Designing a nanobody against the spore protein Tlp

The target is Tlp, a small, acid-soluble spore protein, and the binder is a nanobody.

Target sequence: MTKNQNQYQQPNPDDRSDNVEKLQDMVQNTIENIEEAEASMEFASGEDKQRIKEKNARREQSIEAFRNEIQDESAARQNGYRS

Starting nanobody: AVQLQASGGGFVQPGGSLRLSCAASGFTVSRYTIGWFRQAPGKEREFVSAISWGDGSTYYADSVKGRFTISRDNSKNTVYLQMNSLRAEDTATYYCAADVSGLIGSEEYYRYWGQGTQVTVSS

Backbone model:
Amino acid sequence: MTKNQNQYQQPNPDDRSDNVEKLQDMVQNTIENIEEAEASMEFASGEDKQRIKEKNARREQSIEAFRNEIQDESAARQNGYRS
Amino acid sequence: AVQLQASGGGFVQPGGSLRLSCAASGFTVSRYTIGWFRQAPGKEREFVSAISWGDGSTYYADSVKGRFTISRDNSKNTVYLQMNSLRAEDTATYYCAADVSGLIGSEEYYRYWGQGTQVTVSS
């Protein structure tokens, strides 16, 4: 099809590669935020350290959720490389 | 800045062994999948091995299974590739790379790349 869908291209369920890429971006950004916050804890008060740890714990939960979604979408492609 | 430094390459005879290191700075290796790729002259870069974030599940290309072992030392923020029973076809530049997703096998999934280290297997 050269491009003459109706006036809209319907959101394409074949955008799985784009969804994986977006999820990778979200994971990367969240990891970077965790690591920046960890670097700053060296200079933080005890109260601030605790607040940073709690925020990072929530960030870790988000990362786990994003990664599970990525892996579910990609599991079949990994079968040939598993040890 | 996220950086990877691959090292440990060299010249070795067939049947010999080498251990490559991939040292990371600016990030914690256990939060990433770390992969090894290699490229021989005139060939496309190919997957060698990877170790996943967290529990450290390992993956190998069929051509290296049983001869290469990937491992991770979180206290040194470093991933290793132990290469045993080396063959002439293992001659290549070896690269380590990092990715956040755990997708294995294709270089397109890896966002960060180290400089290569040369492995030459020759009698």
């Amino acid at each position: 099809m050269t491009k003459n869908q109706n006036q809209y291209q319907q959101p394409n369920p074949d955008d799985r590669s784009d969804n994986v890429e977006k999820l990778q971006d979200m994971v990367q950004n969240t990891i970077e935020n965790i690591e920046e916050a960890e670097a700053s804890m060296e200079f933080a008060s005890g109260e601030d350290k605790q607040r940073i740890k709690e925020k990072n714990a929530r960030r870790e939960q988000s990362i786990e959720a994003f990664r599970n979604e990525i892996q579910d979408e990609s599991a079949a492609r990994q079968n040939g490389y598993r040890s | 800045a996220v950086q990877l430094q691959a090292s440990g390459g060299g010249f070795v005879q067939p049947g010999g062994s080498l251990r490559l290191s991939c040292a990371a700075s600016g990030f914690t290796v256990s939060r990433y999948t770390i992969g090894w790729f290699r490229q021989a002259p005139g060939k496309e870069r190919e997957f060698v091995s990877a170790i996943s974030w967290g529990d450290g599940s390992t993956y190998y290309a069929d051509s290296v299974k049983g001869r290469f072992t990937i491992s991770r030392d979180n206290s040194k923020n470093t991933v290793y590739l132990q290469m045993n029973s080396l063959r002439a076809e293992d001659t290549a530049t070896y690269y380590c790379a990092a990715d956040v997703s755990g997708l294995i096998g294709s270089e397109e999934y890896y966002r960060y790349w180290g400089q290569g280290t040369q492995v030459t297997v020759s009698s």

The site lies on the target's helices, from V20 to E38 and from E60 to R77. Numbering runs sequentially along each chain and follows no antibody scheme. All structures here are predictions, and all effects on binding are computed from them rather than measured. Each design mutates the working design, the best nanobody so far.

Problem. In the binder, G26 of CDR1 grazes target E35, and W53 of CDR2 rests against target R67. What does G26→N/W53→T do?

Solution. Predicted binding is essentially unchanged, so the starting nanobody remains the working design. N26 finds no lasting partner, T53 still meets R67, and binder F47 and Y59 lose their packing against target Y81 and R82, respectively. A large ring at position 53 appears dispensable.

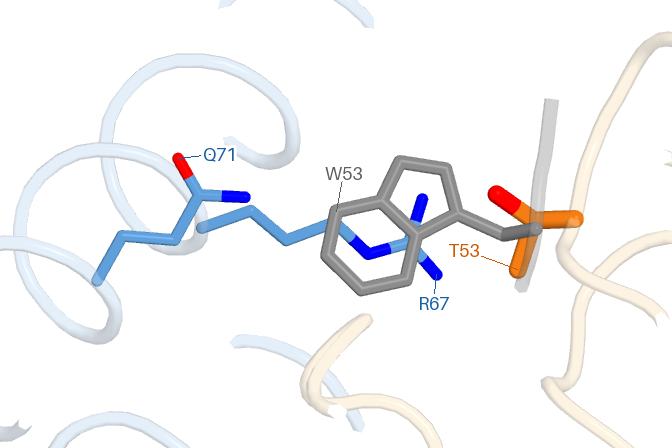
W53→T beside target R67 and Q71, with the old side chain gray, the new one orange and target residues blue. Throughout, dashed lines are the polar contacts of just the one model drawn; the discussion ignores those that don't recur across predictions.

Problem. Binder T28 in CDR1 hydrogen-bonds to target E35, while S101 in CDR3 lies against target Q24 and I70. How does T28→R/S101→T fare?

Solution. It ranks higher and becomes the working design. R28 keeps a backbone hydrogen bond to E35 and trades the side-chain bond for packing, while T101 retains both neighbours. Arginine may suit the acidic surroundings, and threonine's extra methyl may fill space, but neither can be credited alone.

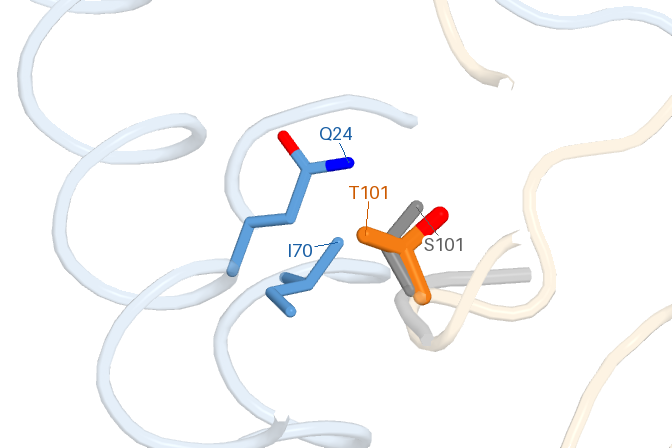
S101→T with target Q24 and I70.

Problem. In the binder's CDR3, L103 sits against target I70 and S74, and I104 now has no consistent contact. What follows from L103→H/I104→F?

Solution. Predicted affinity falls, and the pair is dropped. The complex is too uncertain to show new contacts. Polar histidine may be a poor substitute for leucine beside the hydrophobic I70, though the phenylalanine could also matter.

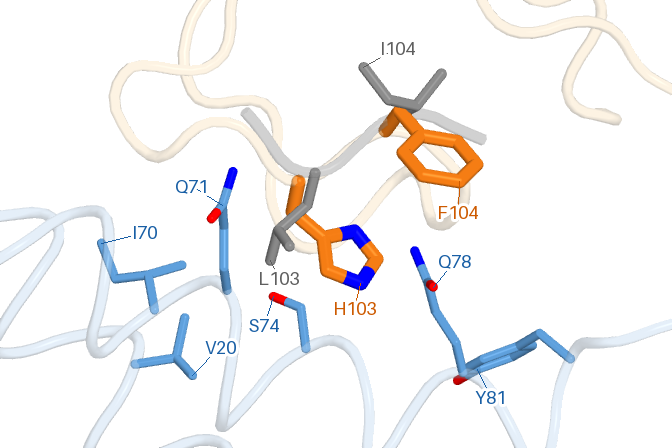
L103→H/I104→F with target residues including I70, S74 and Y81.

Problem. Binder R28 contacts target E35. V100 in CDR3 nestles among target Q24, V27 and I31, with a backbone hydrogen bond to target R67. Where does R28→T/V100→I rank?

Solution. It ranks far lower and is discarded. No reliable binding arrangement emerges. Isoleucine's additional carbon might crowd a snug site, but the arginine is lost at the same time, so the cause is unresolved.

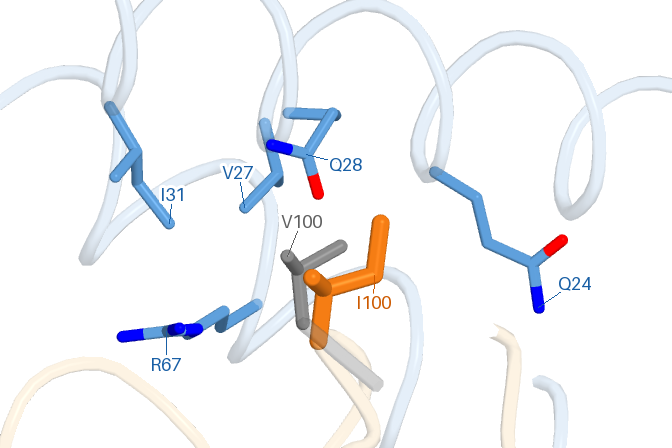
V100→I among target Q24, V27, Q28, I31 and R67.

Problem. Binder R31 in CDR1 forms salt bridges with target E35, E38 and E60 and also contacts target I31 and R67. R111 in CDR3 pairs with target D25 and hydrogen-bonds to target Q24. What happens with R31→M/R111→S?

Solution. Predicted binding is reduced, and both arginines stay. The variant cannot be placed with confidence. Neutral side chains cannot form salt bridges, which plausibly accounts for the decline on so acidic a surface.

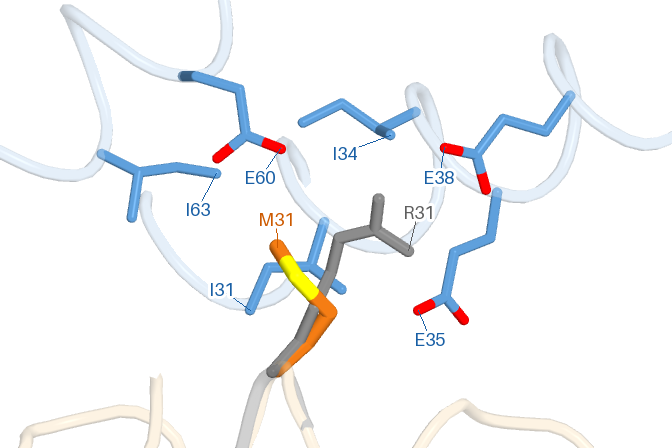
R31→M laid onto the earlier design's pose, near target I31, E35, E38 and E60.

Problem. Binder Y32 in CDR1 hydrogen-bonds to target Q28 and leans on both Q28 and I31. Binder V100 shares that isoleucine and touches target Q24 and V27. What about Y32→Q/V100→T?

Solution. This design comes out far behind in the prediction and is set aside, with no trustworthy contacts to inspect. Glutamine removes an aromatic ring, and threonine puts a hydroxyl where valine has a methyl. Either could weaken packing on the hydrophobic patch at target V27 and I31.

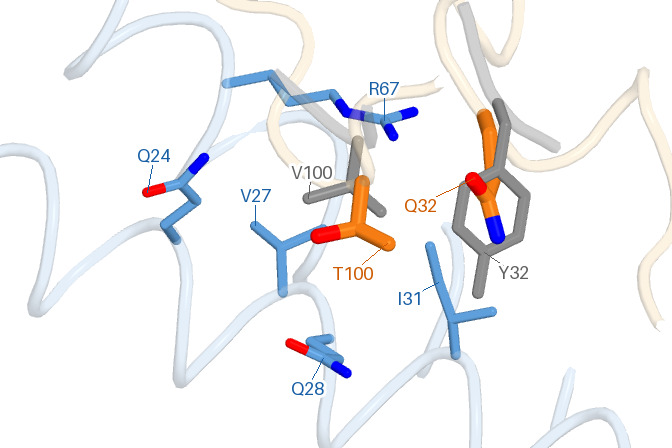
Y32→Q/V100→T with target Q24, V27, Q28, I31 and R67.

Problem. Binder T101 touches target Q24 and I70, and L103 touches target I70 and S74. How does T101→A/L103→H compare?

Solution. It ranks lower, leaving the working design as it is. Its placement is uncertain, but a shorter residue at 101 and a more polar one at 103 may cover I70 less well.

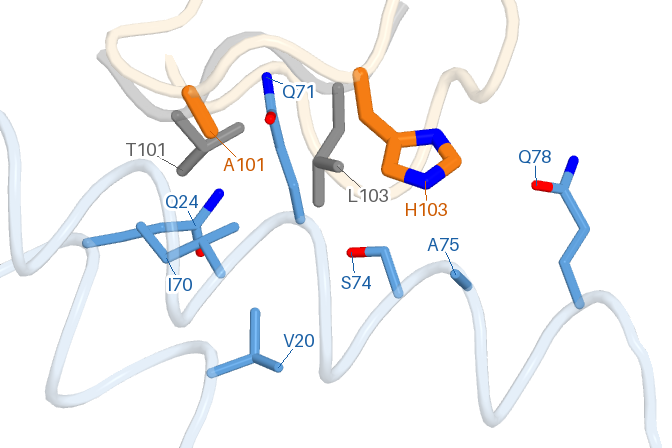
T101→A/L103→H with target residues including Q24, I70 and S74.

Problem. Binder L103 covers target I70 and S74, whereas nearby G105 has no stable partner. What is the effect of L103→S/G105→T?

Solution. The pair is expected to reduce affinity and is not kept. S103 leaves I70 and only brushes S74, while T105 settles against target Y81. The new contact apparently fails to make up for leucine's lost packing.

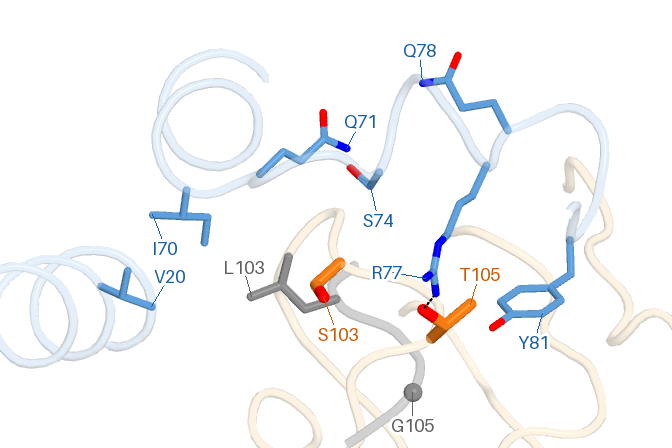
L103→S/G105→T with target residues including I70, S74 and Y81.

Problem. Binder Y32 engages target Q28 and I31, and binder R111 engages target Q24 and D25. What does Y32→F/R111→P bring?

Solution. Predicted affinity falls, so neither mutation is retained. F32 still meets I31 but lacks the hydroxyl for bonding to Q28, and P111 hardly reaches Q24 and forms no salt bridge. Binder R28 exchanges its packing on target E35 for a salt bridge with target E38. The lost polar contacts probably outweigh that gain, and proline may also strain the loop.

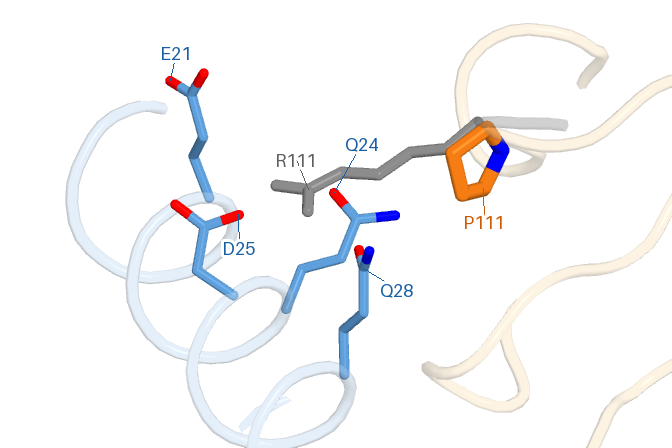
R111→P with target E21, Q24, D25 and Q28.

Problem. With binder L103 against target I70 and S74, and binder I104 lacking a regular contact, how does L103→D/I104→L turn out?

Solution. Predicted binding is sharply reduced, and the working design stands. The modelled arrangement is unreliable, but burying a charged aspartate against I70 would probably be costly. The milder mutation at 104 is not tested separately.

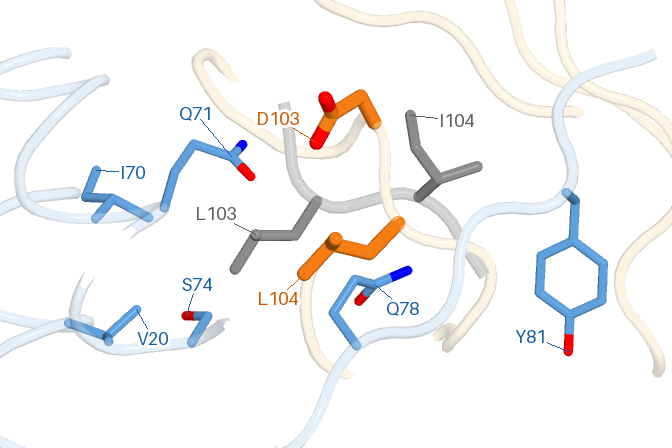
L103→D/I104→L laid onto the earlier design's pose, near target I70, S74 and Y81.

Problem. Binder Y59 in CDR2 touches target Y81 and R82 in the starting complex but has no persistent contact in the working design. Does Y59→L change anything?

Solution. The design ranks lower, so tyrosine stays. L59 makes no lasting contact either, yet the nanobody shifts. Its Y109 reaches target V20, its V100 loses the bond to target R67, and its L103 leaves target S74. The effect seems indirect, since contacts at position 59 do not explain it.

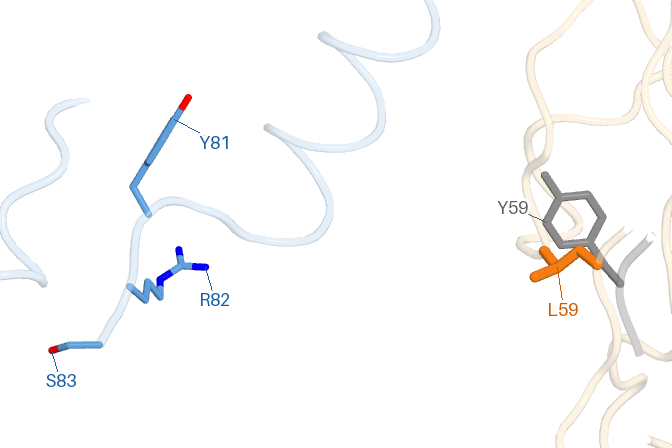
Y59→L with target Y81, R82 and S83.

Problem. Neither G105 nor E108 in the binder's CDR3 touches the target consistently. What comes of G105→E/E108→A?

Solution. Predicted affinity rises greatly, and this becomes the working design. The new residues also lack steady contacts, but binder Y109 now lies against target V20 and hydrogen-bonds to target R77. Replacing a flexible glycine and relocating a negative charge may settle the loop so that it presents this tyrosine. The share due to each mutation is unknown.

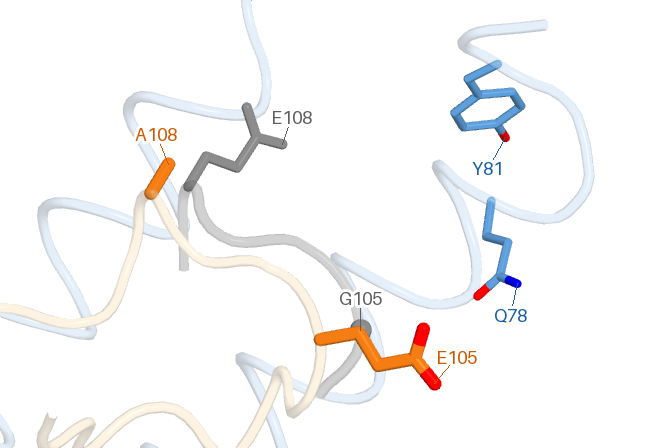
G105→E/E108→A with target Q78 and Y81.

Problem. Binder R28 still contacts target E35. T101 touches target Q24 and I70 and now has a backbone hydrogen bond to target Q71. What does restoring the original residues, R28→T/T101→S, do in this setting?

Solution. The reversal ranks far lower and is not adopted. T28 regains its side-chain bond to E35, but S101 keeps only I70. Binder R31 also loses packing on target E35, and binder V100 on target I31. Together, R28 and T101 seem to help seat their neighbours.

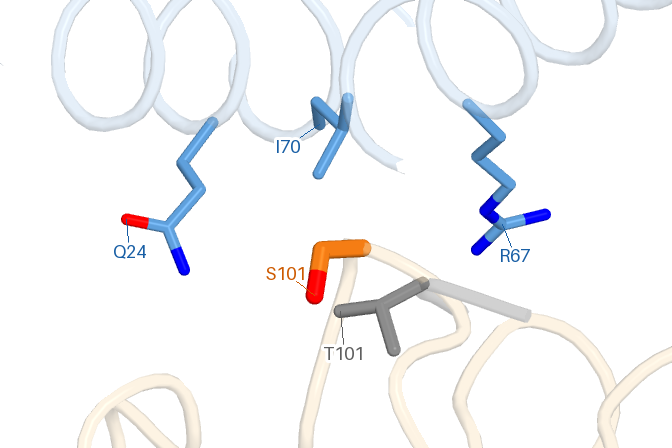
T101→S with target Q24, R67 and I70.

Problem. Consider binder R28, on target E35, together with binder L103, on target I70 and S74. Where does R28→T/L103→H land?

Solution. It lands far behind in the prediction and is dropped. No dependable structure is available, but disturbing two separate parts of the interface may be responsible. Each mutation has also appeared in other lower-ranking pairs.

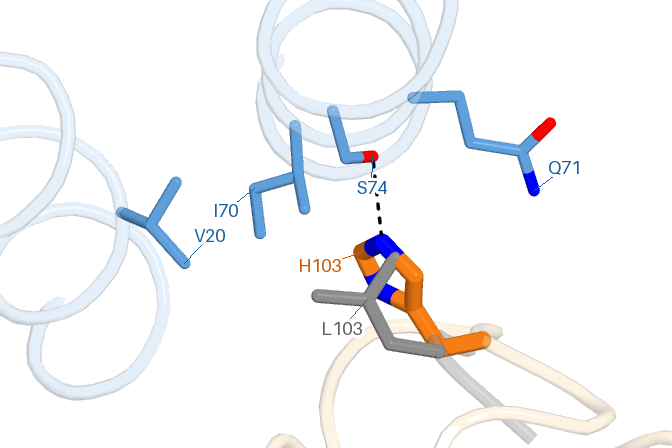
L103→H with target V20, I70, Q71 and S74.

Problem. Binder R31 lies across target I31 and pairs with target E35, E38 and E60, while T101 contacts target Q24, I70 and Q71. What is expected of R31→L/T101→A?

Solution. It is expected to reduce affinity greatly, and neither mutation is carried forward. The new contacts cannot be read with confidence. Leucine could preserve some packing but offers the glutamates no charge, and alanine probably fills less of the space beside I70.

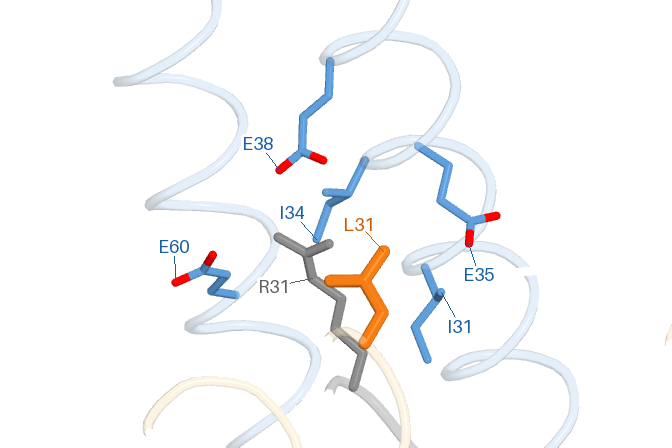
R31→L with target I31, I34, E35, E38 and E60.

Problem. Binder T33 in CDR1 has no sustained contact with the target. How does T33→S fare?

Solution. Predicted binding is improved, and this becomes the working design. S33 has no sustained contact either, so the contacts do not explain the gain. Removing a methyl group might let neighbouring loops sit more comfortably.

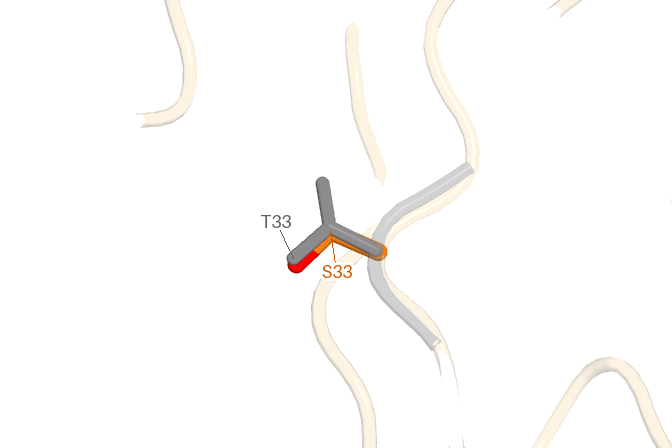
T33→S, with no target residue close enough to be drawn.

The best design overall carries T28→R/T33→S/S101→T/G105→E/E108→A. It ranks far higher than the starting nanobody, and its interface is predicted with confidence.

Final sequence: AVQLQASGGGFVQPGGSLRLSCAASGFRVSRYSIGWFRQAPGKEREFVSAISWGDGSTYYADSVKGRFTISRDNSKNTVYLQMNSLRAEDTATYYCAADVTGLIESEAYYRYWGQGTQVTVSS

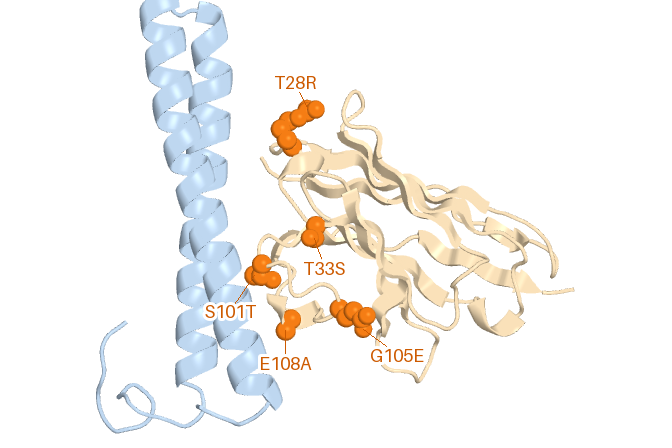
The whole final complex, with the target pale blue, the binder pale orange and side chains that differ from the start as orange spheres.

What, then, does this target want from a binder? The predictions favor positive charge facing its acidic residues: binder R31 against target E35, E38 and E60, and binder R111 against target D25. They also favor binder R28 and T101 as a pair, the first beside target E35 and the second between target Q24 and I70.

On the hydrophobic patches, they favor aliphatic side chains, with valine at binder position 100 on target V27 and I31 and leucine at 103 on target I70. Tyrosines supply both packing and hydrogen bonds: binder Y32 and Y112 around target Q28, and binder Y109 at target V20, Q24 and R77. Away from direct contact, the preferred binder has serine at 33, tyrosine at 59, and E105 together with A108, while position 53 appears to tolerate a smaller residue.

The predictions argue against neutral replacements for the binder's interface arginines, polar or charged residues at 103, a larger or more polar residue at 100, a smaller one at 101, and loss of the tyrosine at 32. These cautions all come from paired mutations, so they are firmer for the combinations than for any single position.